Binder variants against a Klebsiella acetyltransferase

Our target is a GCN5-related N-acetyltransferase from Klebsiella, from a family of enzymes that transfer acetyl groups from acetyl-CoA. The site spans several strands and their neighboring helices and loops, with an acidic stretch beside aromatic and aliphatic side chains.

Here is the target: MRIRPGRASDYPRLRQLFLDARLASWTWLNGDQWRLEDFDAVVQDEQLWVAECGDVLAGFASVWVIDNFLHNLFVDPQWQGKGVGSLLLEQVQRSFKRSGTLKCLSRNENALRFYQHHGWKLEAQGASPDGDYWLMRYTQP

And here is our starting design, an 82-residue minibinder: LPKRLLEEAVVDGRRVKIYQQAPLVWRVDVPPGATREEVREIAKKVARRLGLDPSPLLIRFSEKSPEEGWSVKLVKGPFAKI

Backbone model:
């Protein structure tokens, strides 16, 4: 499993991964208007990291580098539980000069534990139409 | 990327163009002369105009050039997931 910068040739596979992951995971949201091409708009102007194994892309992360904000972290359901998320997150953490942030829904206890295991700390809580969320921060040791 | 103009509006005295780029993604063009803090406030007001709560929204922006002004990106649902 290799983590590398994403590139334009990855987009056909990443579009499908992003659509499938949202449909499988965000079942409480209305996905009727979601399209494959949403990926392009969502990640435009962001740094992409992809996890690859041979010809397969198992996951990706996207970062708004100006603010060191981890915007997206998605692992293909067929690759979950195999450390892909940890490899992606560790690459993102290495890219931060001092610290970075993310937002995680409070109801997603597994994701909160995952981020805390990798050294992210709860910083502030907020509310959204999708539920309460935590702003979390990772600071370089 | 292609985007659909939704409206032009005056926000804090500046004529902005508001676009939809995808179901969860909007773009805003802000004319030159605004400071970074003014652009941040404009972005929040545009979000409210769109019926969005700016607090959970991803609001990012960059100056294209001093002559061209600012490009703002608004994304709903910016929660990282594993």
């Amino acid at each position: 499993m290799r983590i590398r910068p994403g590139r334009a040739s990855d987009y056909p596979r990443l579009r499908q991964l992003f659509l499938d992951a949202r449909l499988a995971s965000w079942t409480w949201l209305n996905g009727d208007q979601w399209r494959l091409e949403d990926f392009d708009a969502v990640v435009q102007d962001e740094q992409l990291w992809v996890a690859e194994c041979g010809d397969v892309l198992a996951g990706f992360a996207s970062v708004w580098v100006i603010d060191n904000f981890l915007h997206n972290l998605f692992v293909d359901p067929q690759w979950q539980g195999k450390g892909v998320g940890s490899l992606l997150l560790e690459q993102v953490q290495r890219s931060f000069k001092r610290s970075g942030t993310l937002k995680c829904l409070s109801r997603n206890e597994n994701a909160l534990r995952f981020y805390q295991h990798h050294g992210w700390k709860l910083e502030a809580q907020g509310a959204s139409p999708d539920g309460d969320y935590w702003l979390m921060r990772y600071t370089q040791p | 990327l292609p985007k659909r103009l939704l409206e032009e509006a005056v926000v804090d005295g500046r004529r902005v163009k508001i676009y939809q780029q995808a179901p969860l993604v909007w773009r805003v063009d802000v004319p030159p002369g605004a400071t970074r803090e003014e652009v941040r406030e404009i972005a929040k007001k545009v979000a409210r105009r769109l019926g969005l709560d700016p607090s959970p929204l991803l609001i990012r922006f960059s100056e294209k050039s001093p002559e061209e002004g600012w490009s703002v990106k608004l994304v709903k649902g910016p929660f990282a997931k594993i």

All the structures and binding effects we discuss come from computation, not measurement. Each round mutates the parent sequence, meaning the best design so far. Mutated residues always belong to the binder, and the partners they touch belong to the target.

1. We begin with Q21F. Gln21, on the binder's second strand, rests against Ala41 and hydrogen-bonds to Gln44. Swapped into the parent sequence, the change is predicted to impair binding. Phenylalanine cannot be placed reliably, but its side chain cannot supply that hydrogen bond, which may explain the loss.

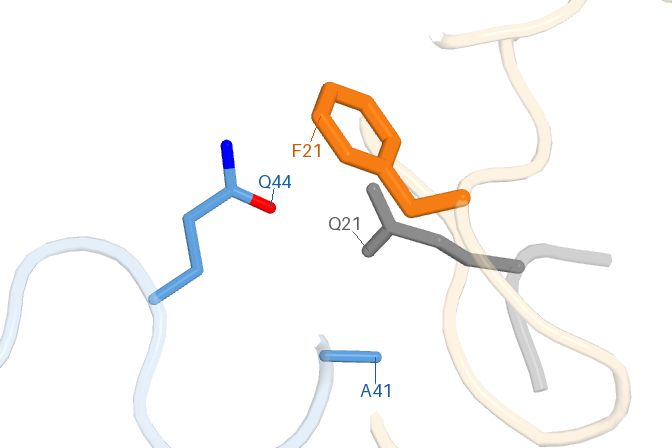
Q21F with target Ala41 and Gln44, the old side chain in gray, the new in orange and target residues in blue. Throughout, dashed lines are the polar contacts of just the one model drawn; the text follows the consensus of the predictions, so the two can differ.

2. L24I alters a loop leucine that only grazes Trp34. Swapping it in is expected to give a stronger binder, so we carry it forward. Ile24 lies against Asp38 and Val42, suggesting that branching nearer the backbone puts the same hydrophobic bulk closer to this target helix.

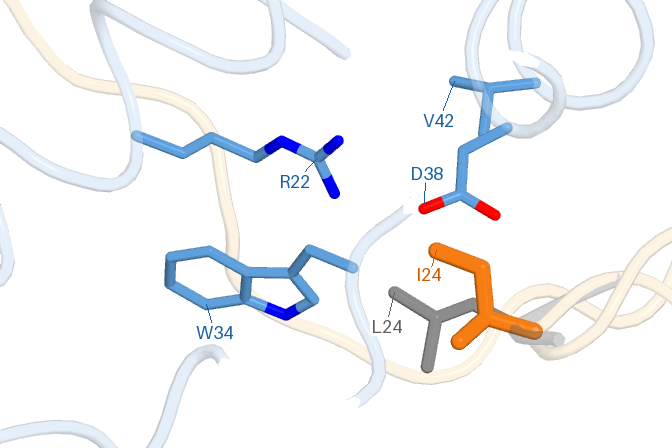
L24I with target Trp34, Asp38 and Val42.

3. Now take V25S/L58A/K81N. On the strands, Val25 touches Ala41 and Val42, and Leu58 touches Phe69 and His71. In the C-terminal tail, Lys81 meets Ser25 and Phe74 and pairs its backbone with Leu73. This variant's predicted binding ranks far below the parent's. No reliable structure emerges; shrinking two hydrophobic side chains plausibly costs packing, but we cannot single out one mutation.

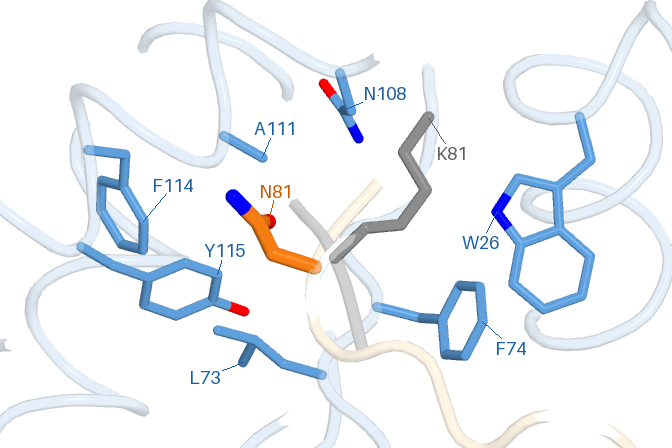
K81N with target Trp26, Leu73, Phe74 and Tyr115.

4. S62T changes a fourth-strand serine that skims Trp64 and Ile66. It yields a binder computed to grip about as firmly as the parent, so serine stays. Threonine does settle against Ile66, but one extra methyl group apparently adds little.

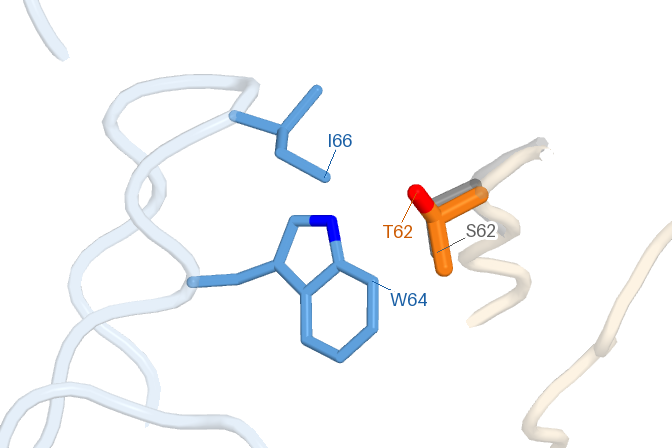
S62T with target Trp64 and Ile66.

5. F79W/A80I takes us to the tail, where Phe79 lies against Lys103, Leu105 and Tyr133, and Ala80 shares a backbone hydrogen bond with Lys103. Engineered into the parent sequence, the pair greatly loosens predicted binding. The new contacts are uncertain. Both side chains grow, so crowding is a reasonable guess.

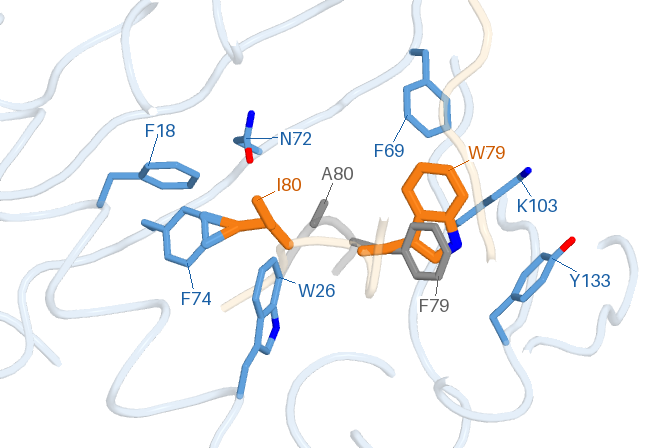
F79W/A80I with target Trp26, Phe74, Lys103 and Tyr133.

6. L1A shortens the N-terminal leucine, which touches Asp40, Ala41 and Gln44. Relative to the parent, it seems to leave modelled complex formation about the same, and we keep leucine. Alanine still reaches Asp40 and Ala41, and its backbone bonds to Gln44, so the longer side chain looks dispensable.

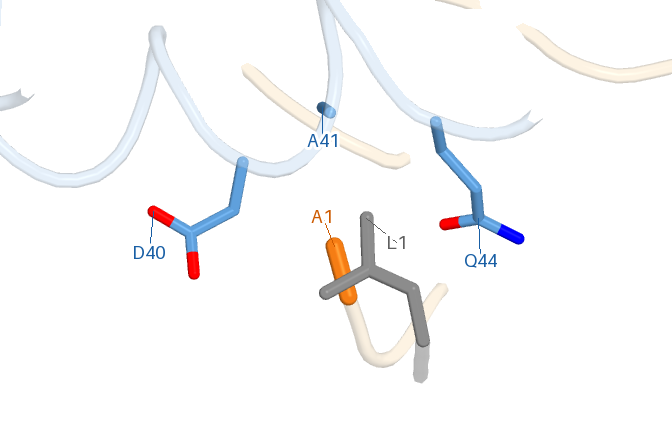
L1A with target Asp40, Ala41 and Gln44.

7. L1Q/V25S/F79Y changes that same leucine, along with Val25, beside Ala41 and Val42, and Phe79, beside Lys103, Leu105 and Tyr133. Together, the mutations severely impair predicted binding, and their contacts cannot be assigned. Each adds a polar group at a nonpolar side chain's contact, which may be costly. V25S has now appeared in two large losses, though never alone.

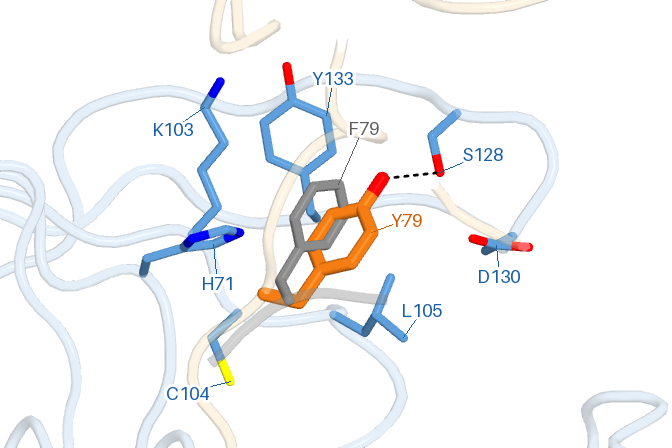
F79Y with target Lys103, Leu105 and Tyr133.

8. R60L replaces a fourth-strand arginine that lies along Trp64 and Phe69 and forms a salt bridge with Asp67. The swap is predicted to leave us a stronger binder, and it joins the parent sequence. Leu60 retains only Trp64, while binder Leu58 gains Lys103 and binder Lys73 shifts its packing from Val42 to Trp64. A compact hydrophobe beside the indole may be worth more than the salt bridge.

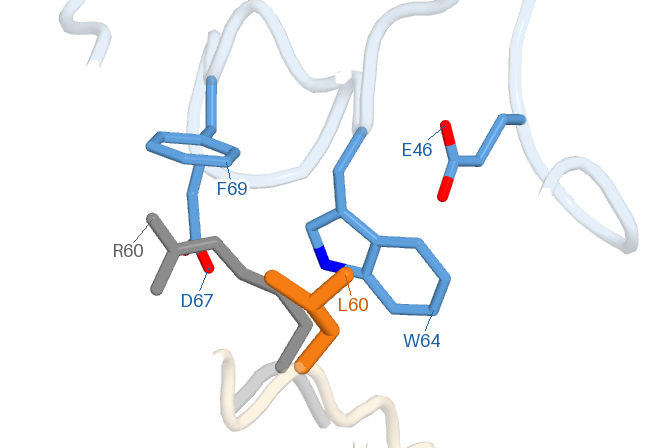
R60L with target Trp64, Asp67 and Phe69.

9. L58Y/L60V alters two leucines on that strand: Leu58 contacts Phe69, His71 and Lys103, and Leu60 contacts Trp64. With these mutations, computed binding ranks far below the parent's. We have no trustworthy geometry, but tyrosine could be too bulky, valine too short, or both.

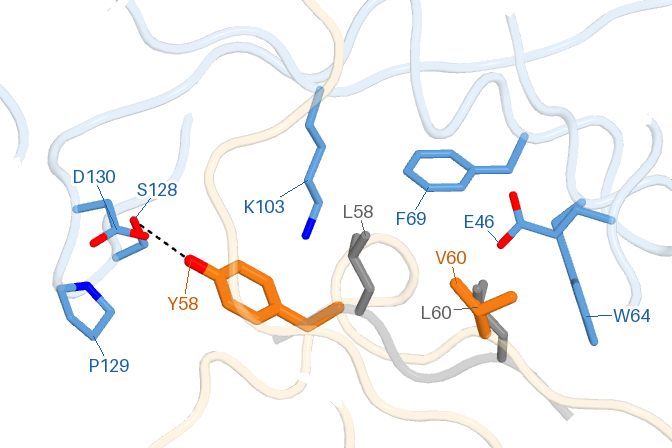
L58Y/L60V with target Trp64, Phe69 and Lys103.

10. In Q21F/A80P, Gln21 starts out against Ala41 and bonded to Gln44, while Ala80 lightly brushes Leu70 through Phe74, and Lys103. The resulting binder is predicted to grip much less firmly. Phe21 hardly reaches its partners, though Pro80 meets His71 and Asn72, and binder Phe61 and Ser62 pick up Trp64. The missing glutamine hydrogen bond probably contributes, and proline may also constrain the tail.

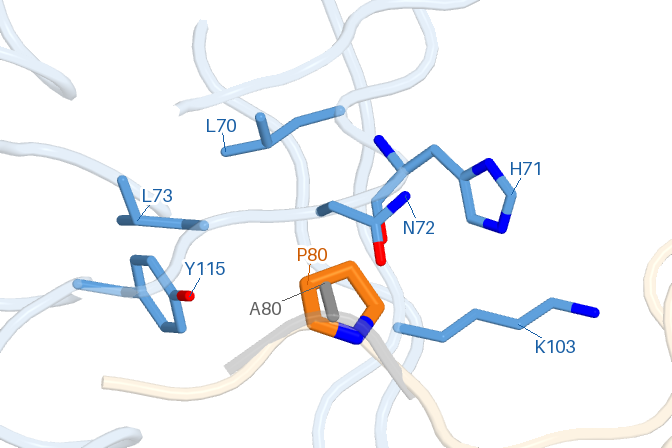
A80P with target His71, Asn72 and Lys103.

11. P23K replaces a loop proline in glancing contact with Gln33 and Asp38. Built into the parent sequence, it roughly preserves predicted binding and is not retained. Binder Ser62 gains Ile66, but the lysine stays as peripheral as the proline, so its charge presumably finds little use.

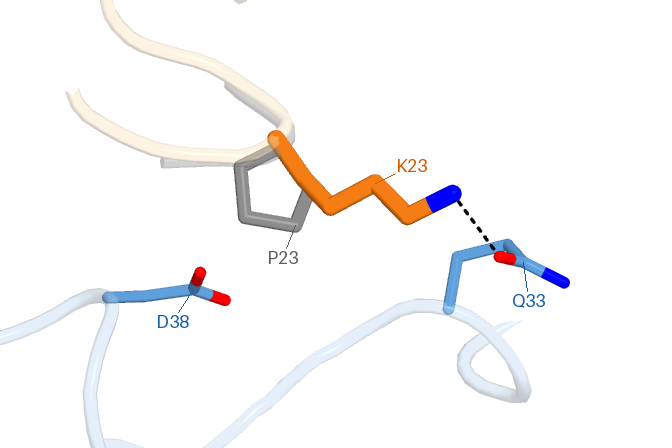
P23K with target Gln33 and Asp38.

12. P78D changes a tail proline resting on Trp26 and Leu29. Relative to the parent, modelled complex formation seems unaffected, and proline stays. Aspartate instead touches and hydrogen-bonds to His71, while binder Ser62 again gains Ile66. The new contacts may offset the lost ones.

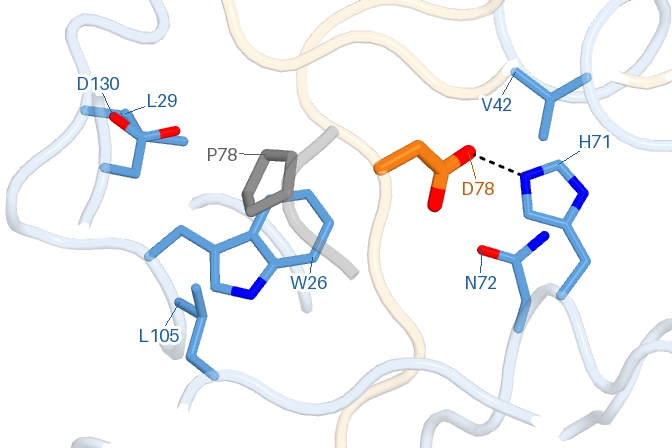
P78D with target Trp26, Leu29 and His71.

13. P78K puts the opposite charge in place of that proline beside Trp26 and Leu29. This change impairs predicted binding. Lysine only brushes His71, and binder Leu58 loses Lys103, although Ser62 and Lys81 on the binder gain contacts. Unlike aspartate, lysine seems to give up the proline's packing without a compensating hydrogen bond.

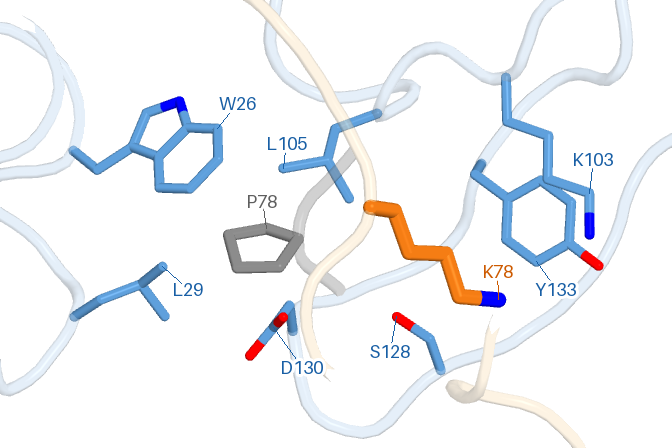
P78K with target Trp26, Leu29 and Lys103.

14. S62R revisits the serine at the edge of Trp64 and Ile66. Swapping it in is expected to make a stronger binder, and we carry it forward. Arg62 lies against Trp64 and forms a salt bridge with Asp45; in the tail, Ala80 regains its backbone bond to Lys103 and Lys81 meets Phe74. Reaching the acidic stretch is probably what arginine offers over threonine.

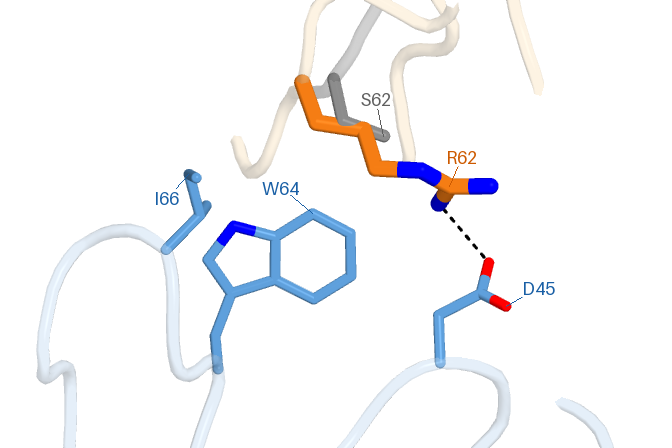
S62R with target Asp45, Trp64 and Ile66.

15. K81H/I82L changes the tip of the tail. Lys81 touches Phe74 and hydrogen-bonds to Ser25 and, through its backbone, Tyr115; Ile82 contacts Leu73, Ala111 and Phe114. The pair yields a firmer predicted grip and enters the parent sequence. His81 nestles against Leu70, Leu102 and Tyr115, with hydrogen bonds to Tyr115, the Lys103 backbone and, through its own backbone, Asn108. Leu82 pairs backbones with Leu73 and touches Val75 and Phe114, while binder Ala80 trades its Lys103 bond for Asn72 and Phe74. A compact polar ring may suit this mixed pocket, but neither mutation is tested alone.

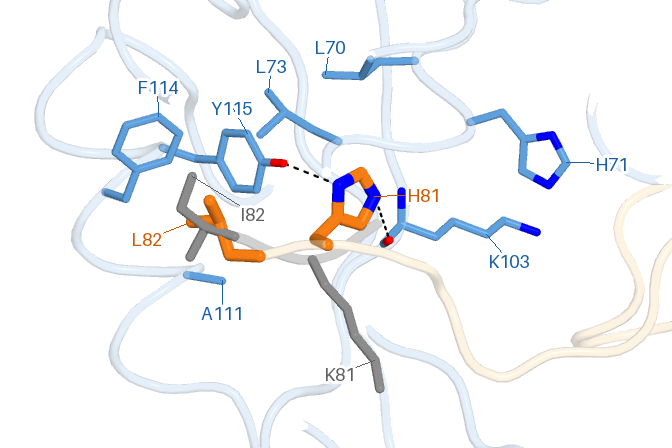
K81H/I82L with target Leu70, Leu73, Lys103, Phe114 and Tyr115.

16. Consider F61Y/R62V. On the fourth strand, Phe61 skims Trp64 and Ile66, while Arg62 lies against both and bridges to Asp45. Engineered into the parent, these mutations sharply loosen computed binding. Tyr61 remains marginal and Val62 keeps both packing partners, but the salt bridge goes, as does binder Pro78's contact with Asp130. The lost charge is the likeliest cause, though tyrosine may contribute.

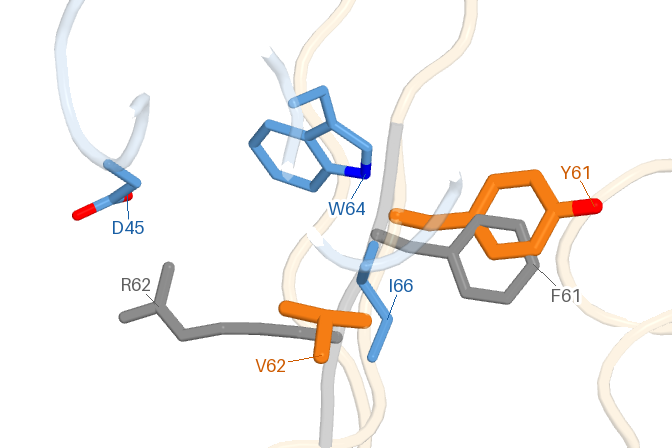
F61Y/R62V with target Asp45, Trp64 and Ile66.

17. P56S/F61I/L82I involves a loop proline touching Ser128, the phenylalanine skimming Trp64 and Ile66, and the terminal leucine against Leu73, Val75 and Phe114. Relative to the parent, the set seems to favor modelled complex formation, so we keep it. Ser56 and binder Asp53 meet Pro129, binder Ile24 gains Gln33, and Ile61 stays peripheral. Ile82 holds the Leu73 backbone bond while moving against Ser25 and Phe74. Several small adjustments may add up, but we cannot divide the credit.

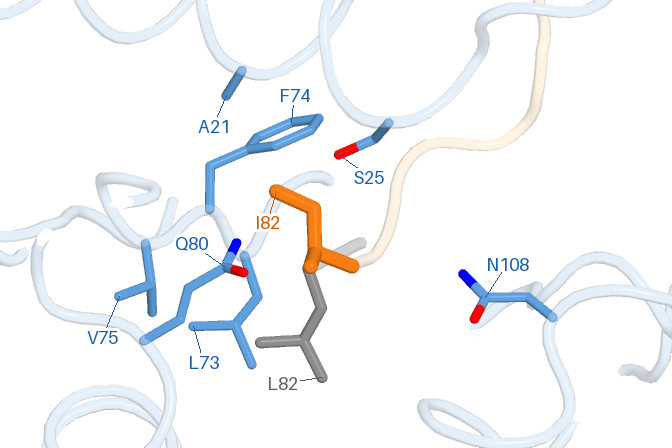
L82I with target Ser25, Leu73, Phe74 and Val75.

18. D53Y replaces the loop aspartate resting on Pro129. Swapped into the parent sequence, it does not appreciably alter predicted binding, and aspartate stays. Tyrosine touches the same proline, so its ring apparently adds little, and binder Leu58 loses Lys103.

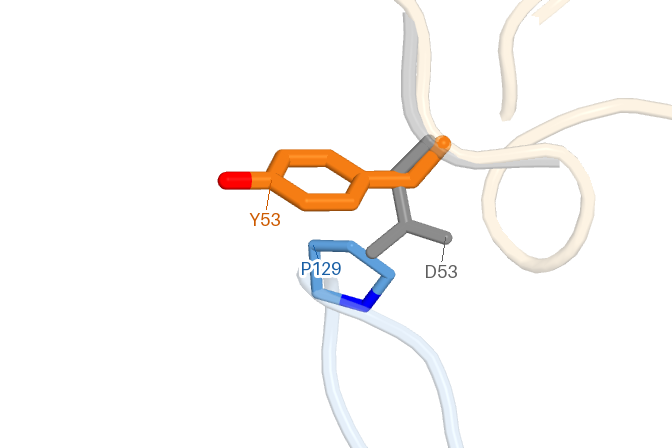
D53Y with target Pro129.

Our best design is therefore the one from round 17, predicted to bind far better than the start. It carries L24I/P56S/R60L/F61I/S62R/K81H, with position 82 back at isoleucine.

Here is its sequence: LPKRLLEEAVVDGRRVKIYQQAPIVWRVDVPPGATREEVREIAKKVARRLGLDPSSLLILIREKSPEEGWSVKLVKGPFAHI

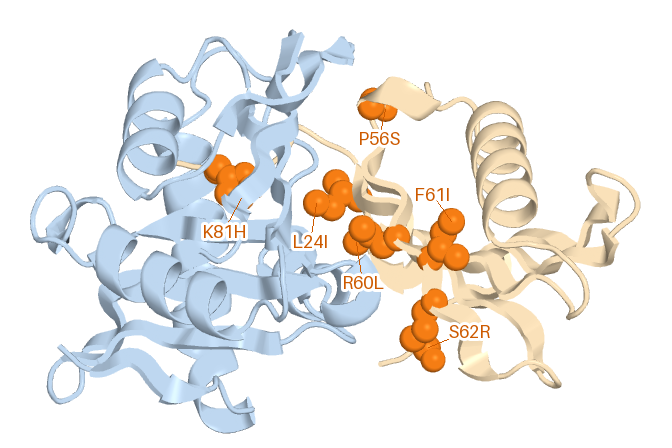
The whole final complex, with the target in pale blue, the binder in pale orange and side chains that differ from the start as orange spheres.

So what does this target want? Along its Gln44, Asp45 and Glu46 stretch, the predictions favor hydrogen bonds and positive charge, supplied by binder Gln21, Arg27, Arg62 and Lys73, though Arg27 and Lys73 are never varied. They favor medium aliphatic side chains nearby: binder Ile24 and Val25 against the helix bearing Val42, and Leu58 and Leu60 against Phe69 and Trp64.

In the binder's tail, the preferred arrangement has phenylalanine at 79, a small alanine at 80, a hydrogen-bonding histidine at 81 and a branched hydrophobe at 82, its backbone paired with target Leu73. Binder positions 1, 23 and 53 look more tolerant.

The predictions argue against phenylalanine at 21 and lysine at 78. With less certainty, because those mutations come in groups, they also discourage shrinking the aliphatic contacts, enlarging positions 58, 79 or 80, and removing the positive charge at 62.